# Designing a nanobody against a RimI-like acetylase

The target was a ribosomal protein S18 acetylase RimI-like enzyme from an unclassified Janthinobacterium.

Target sequence: MFLPDNLDSLHTYAAKLGSHALRCEAWVAQKLVGLIAIYCNDHGTRTAFISNVSVLPDWYNRGIATQLLARAIEEARLAGMHEIRLEVDQDNASAIGLYCKAGFGKVSGTAQSIFMQRCIRI

Starting nanobody, numbered sequentially along the chain: QVQLVESGGGLVQAGGSLRLSCTASGRTLSNYRMAWFRQAPGKEREFLATVRWSSGSTYYMDSVKGRFTISRDKGKNTVYLQMDSLKPEDTAVYYCTANHITNGLGKYWGQGTQVTVSS

All structures and changes in binding described here came from prediction, not experiment.

1. The first variant combined T50->E and Y59->E in CDR2 with L105->R in CDR3, and was predicted to bind far worse than the starting design, which remained the baseline. T50 and Y59 had rested against the target's F49, while L105 lay among its L32, V33, L35 and L56. The variant could not be placed reliably. Charges probably suited these greasy surfaces poorly, though no single substitution could be blamed.

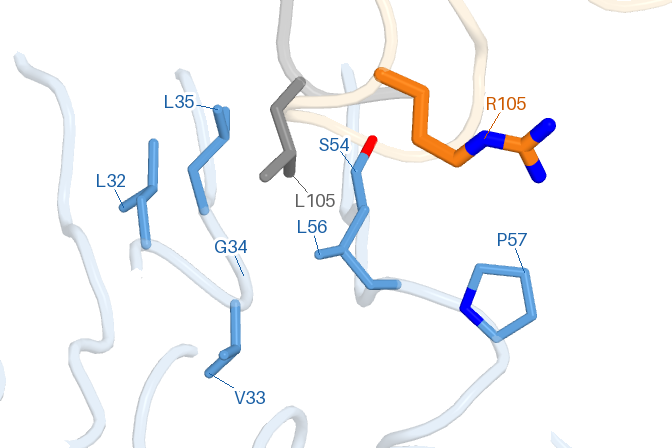
L105->R near target L32, V33, L35 and L56, with the variant laid onto the earlier design's pose, the old side chain gray, the new one orange and target residues blue. In every panel, a dashed line is a polar contact in that particular model; the text goes by what most predictions agree on, which may be fewer bonds.

2. R33->V, in CDR1, made binding far less likely, by the model. The arginine had lain against target F49, hydrogen-bonded to the backbone of S51 and formed a salt bridge with E87. Valine has neither the reach nor the charge for this, which may explain why no convincing complex emerged.

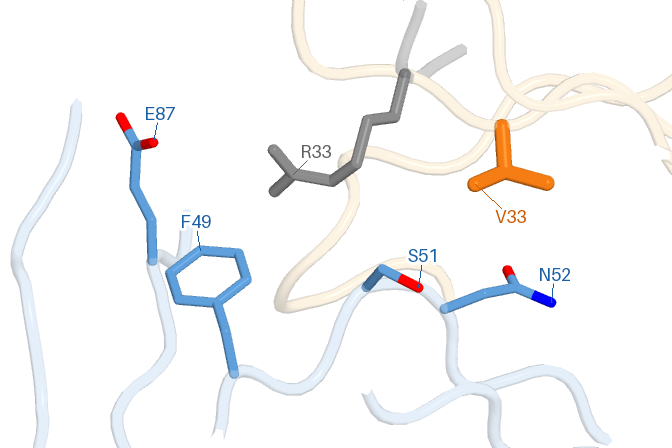
R33->V beside target F49, S51 and E87.

3. With Y59->W in CDR2, predicted binding was far better, and this variant became the baseline. Tyrosine had touched target F49, R85 and F115; tryptophan kept F49 and R85 but traded F115 for T47. Its broader ring plausibly covered these strands better. The framework also shifted its contacts: binder E44 gained a salt bridge with target K16, and binder R45 bonded to the backbone of target L17 and S19, while binder K107 lost its hydrogen bond to target Y39.

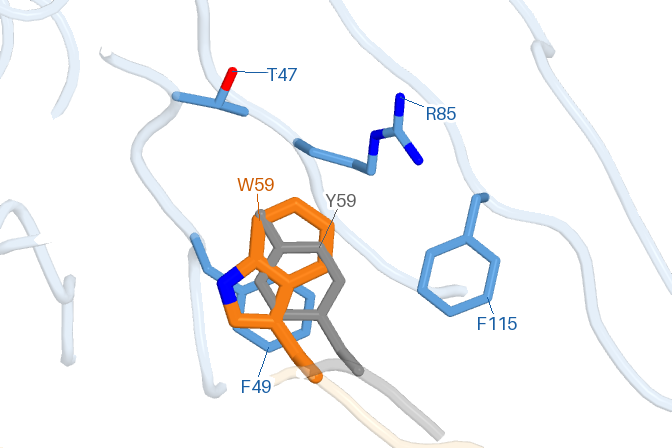
Y59->W among target T47, F49, R85 and F115.

4. The CDR3 substitution N99->E was predicted to bind far worse. Asparagine had hydrogen-bonded to target S51, whereas glutamate bonded to N52, and binder R45 lost its bond to target L17. A longer, charged side chain seemed a poor replacement for the small neutral amide.

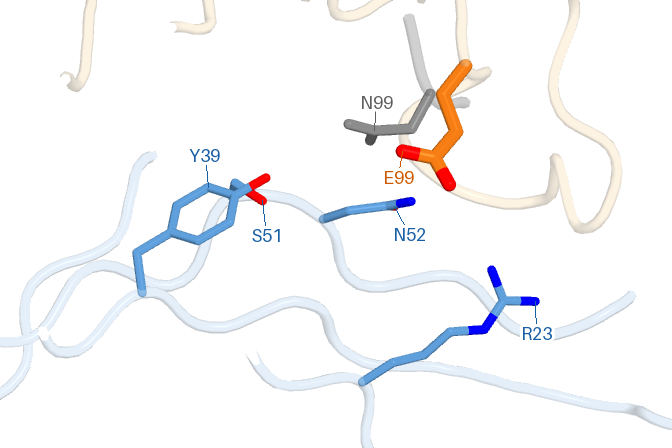
N99->E near target S51 and N52.

5. Together, W59->Y and the CDR3 substitutions H100->D and N103->G left the nanobody far less likely to bind, by the model. The backbone hydrogen bond at position 100 moved from target S54 to N52, and G103 only grazed P57, where asparagine had rested. The framework bonds gained with tryptophan also disappeared. Undoing Y59->W probably contributed, but its share could not be separated.

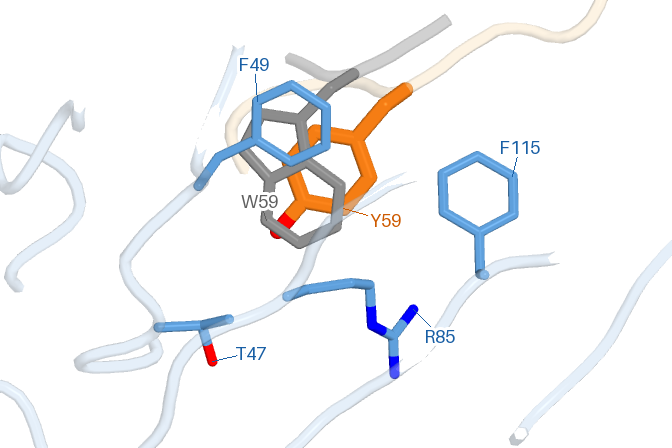
W59->Y among target T47, F49, R85 and F115.

6. Predicted binding was far worse after T102->H in CDR3. Threonine's backbone had been hydrogen-bonded to the backbone of target V55; histidine lost that pairing and only brushed the surrounding residues. The bulkier ring may have pushed the main chains apart.

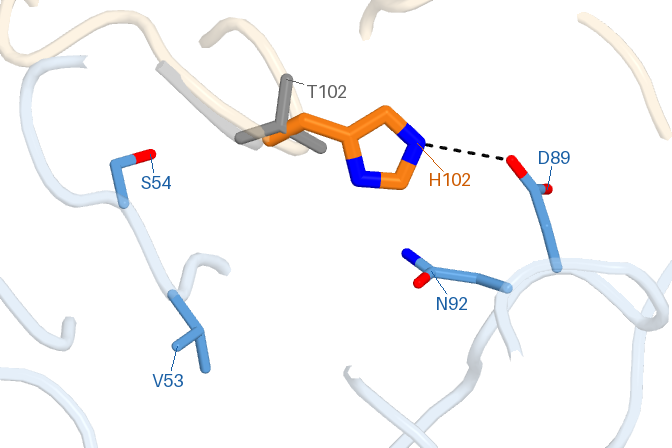
T102->H near target V53, S54, D89 and N92.

7. R52->T, in CDR2, was also predicted to bind far worse. The arginine had formed a salt bridge with target D89 and a hydrogen bond to the backbone of E87. The variant's position on the target was uncertain, suggesting that this acidic patch needed a long, positive side chain.

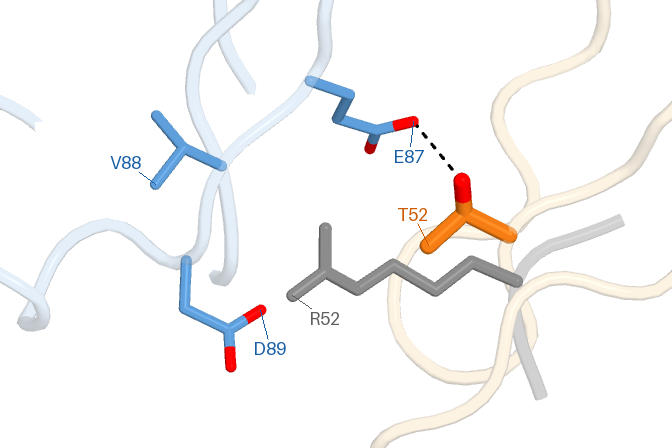
R52->T beside target E87, V88 and D89.

8. G104->R in CDR3 made the nanobody more likely to bind, by the model, and was carried into the baseline. Glycine and arginine alike made only glancing contact with target S54, so the contacts did not explain the gain.

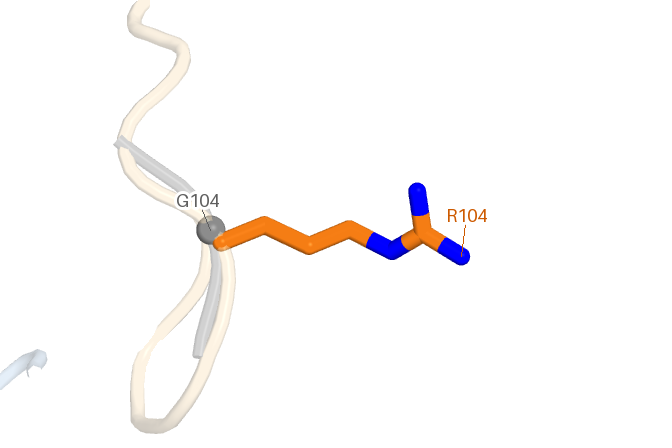
G104->R, with no target residue close enough to be drawn.

9. The variant carrying K107->Y in CDR3 was predicted to bind far worse. Lysine had only skimmed target L17 and Y39, yet with tyrosine the model found no dependable binding arrangement. Such light contacts offered little explanation for so large a drop.

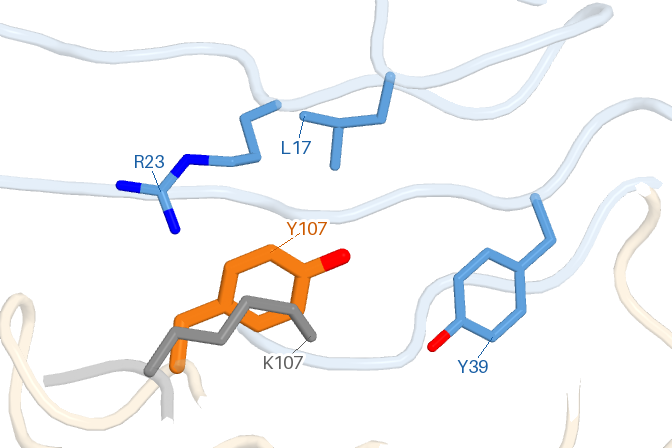
K107->Y near target L17, R23 and Y39.

10. Combining I101->T, T102->E and R104->Y in CDR3 made binding far less likely, by the model. I101 had leaned on target N52, T102 had paired with the backbone of V55, and R104 had hardly reached S54. The new complex was too uncertain to interpret. The loop's fit may have been disturbed, but no substitution was isolated.

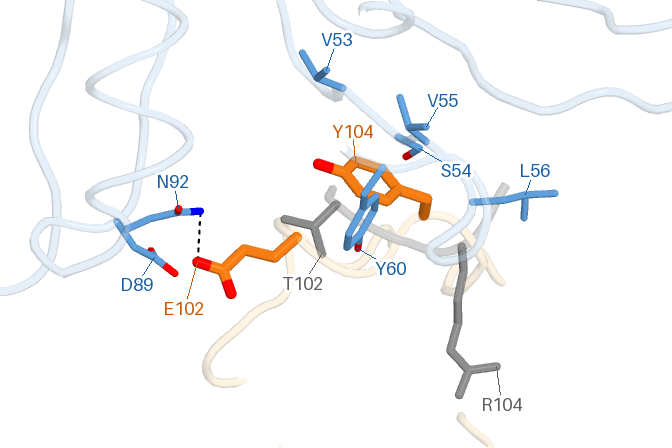
R104->Y and T102->E near target V53, S54, V55 and L56.

11. For N103->D, predicted binding was far worse. Asparagine had sat against target P57; aspartate left it and made only faint contact with S54. The side chains are nearly the same size, so the added negative charge was a plausible cause.

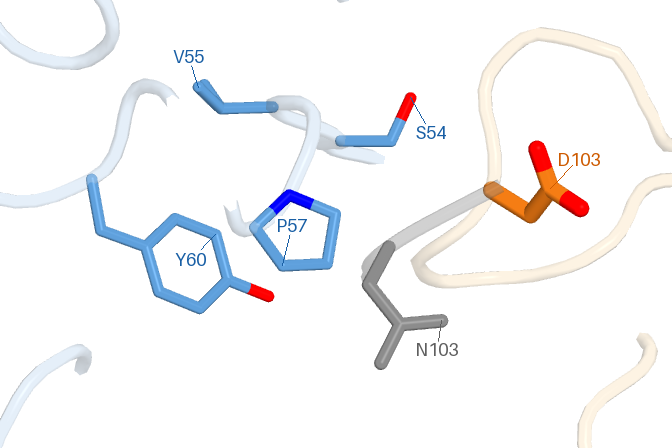
N103->D near target S54, V55 and P57.

12. A variant with H100->E, I101->F and K107->Y was predicted to bind worse. Positions 100 and 101 kept their contacts with target S54 and N52, respectively. This time Y107 lay against target L17 and hydrogen-bonded to Y39, and binder F37 gained contact with target L17 and A21. However, binder T102 lost its backbone pairing with target V55, a loss that may have helped outweigh those additions.

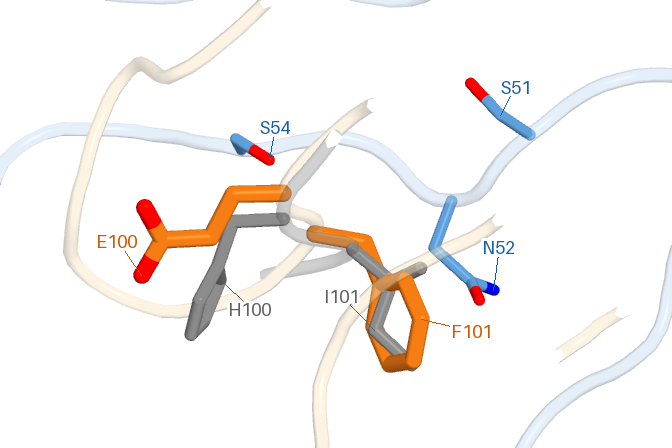
I101->F and H100->E near target S51, N52 and S54.

13. On its own, H100->E left the nanobody far less likely to bind, by the model. Its backbone still bonded to target S54 and now also to N52, but binder T50 lost contact with target F49, and binder N99 and F47 lost hydrogen bonds. Glutamate may have unsettled the wider interface. The milder drop in variant 12 suggested that its companions there had partly compensated.

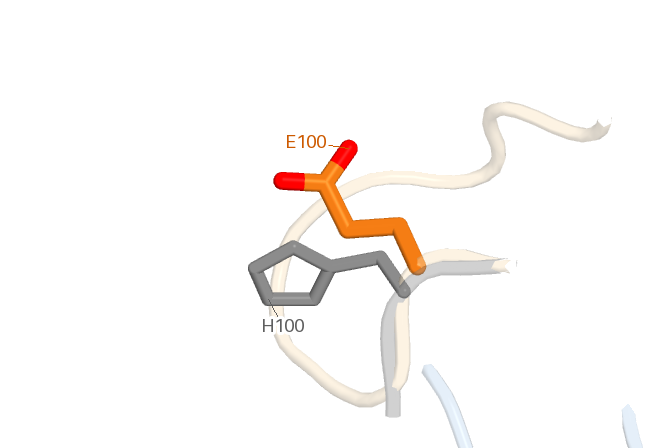
H100->E, with no target residue close enough to be drawn.

14. S57->M, in CDR2, was predicted to bind far worse. Serine had hydrogen-bonded to target E87 and touched F115. Methionine lacks the hydroxyl and needs more room, either of which could explain why the variant had no trustworthy placement.

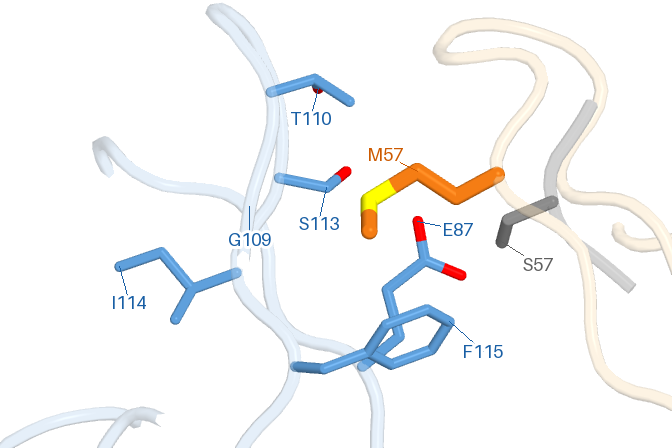
S57->M near target E87, S113 and F115.

15. By the model, R52->G made binding far less likely. Glycine removed the side chain that had engaged target E87 and D89, and the complex again became uncertain. Together with the threonine result, this pointed to a need for arginine's reach and charge.

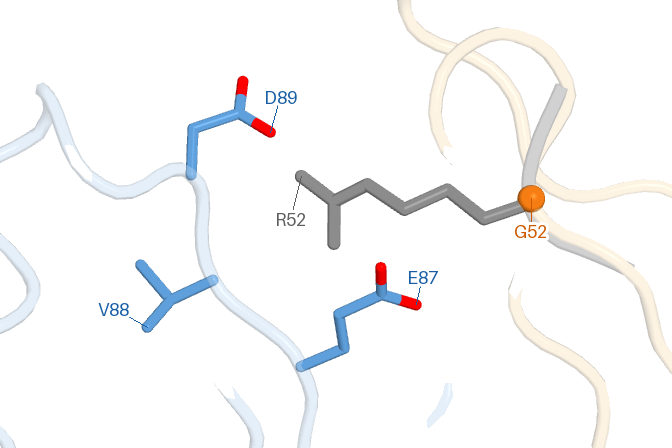
R52->G beside target E87, V88 and D89, with the variant laid onto the earlier design's pose.

16. Predicted binding was far worse with R33->S, and no credible complex was found. Serine is polar, but presumably too short to span target F49, S51 and E87, and it cannot form a salt bridge. Polarity alone evidently served no better than valine's hydrophobicity.

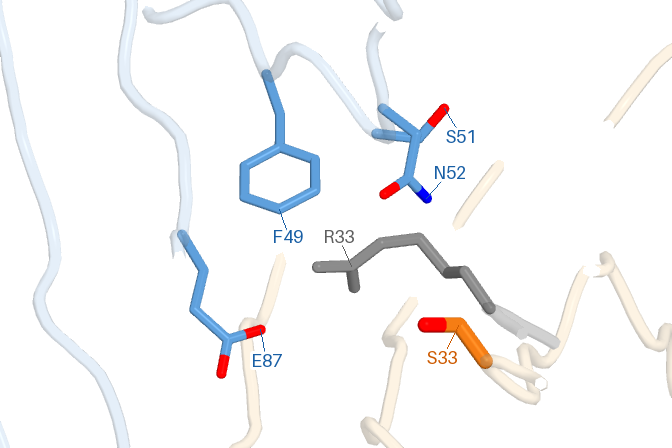
R33->S beside target F49, S51 and E87.

17. The combination of S55->N in CDR2 with R104->G and K107->Y was predicted to bind better and became the baseline. N55 kept serine's hydrogen bond to target E87 and added one to S113. The restored G104 bonded through its backbone to target S54, and Y107 again engaged target L17 and Y39. Binder F37 reached target L17 and A21, and binder R52 gained a salt bridge to target E87. No substitution could take sole credit: K107->Y had fared badly alone, and glycine at 104 had earlier trailed arginine.

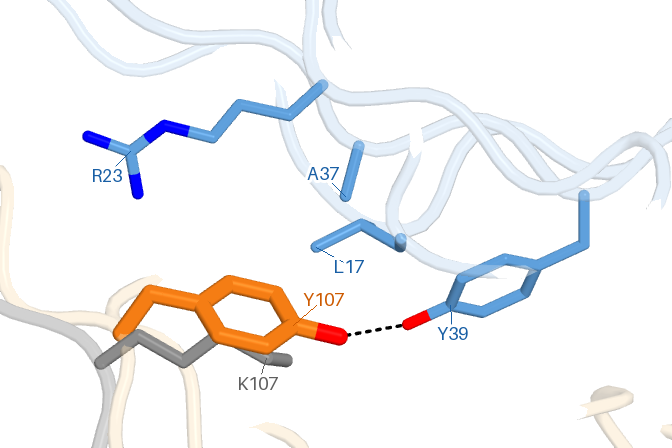
K107->Y among target L17, R23, A37 and Y39.

Variant 17 was the best design overall. It differed from the start by S55->N, Y59->W and K107->Y, had a confidently modelled interface, and was predicted to bind far better.

Final sequence: QVQLVESGGGLVQAGGSLRLSCTASGRTLSNYRMAWFRQAPGKEREFLATVRWSNGSTWYMDSVKGRFTISRDKGKNTVYLQMDSLKPEDTAVYYCTANHITNGLGYYWGQGTQVTVSS

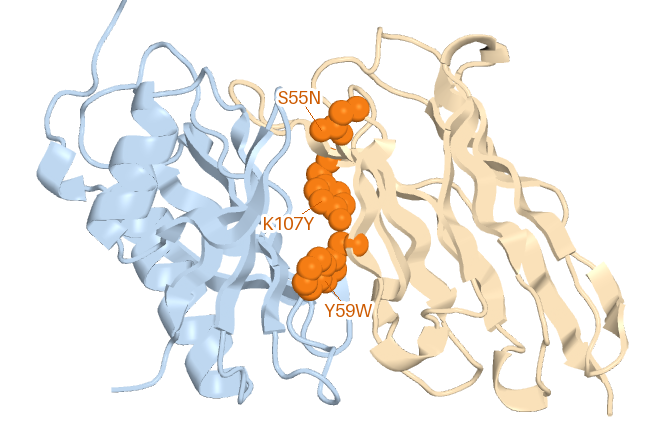
The whole final complex, with the target pale blue, the binder pale orange and side chains that differ from the start as orange spheres.

Against this target, the predictions favored long, positive side chains at binder positions 33 and 52, facing the target's acidic E87 and D89, with small hydrogen-bonding residues nearby at 55 and 57. They favored a broad aromatic ring at binder 59, covering target T47, F49 and R85.

In CDR3, they favored keeping neutral amides at 99 and 103, threonine at 102 for backbone pairing with target V55, and probably a hydrophobic residue at 105 against target L32, V33 and L56. Position 104 accommodated glycine or arginine. Tyrosine at 107, joining binder F37 against target L17 and Y39, was favored only in combination.

The predictions argued against shortening either arginine at 33 or 52, putting methionine at 57 or histidine at 102, and introducing negative charge at 99, 100 or 103.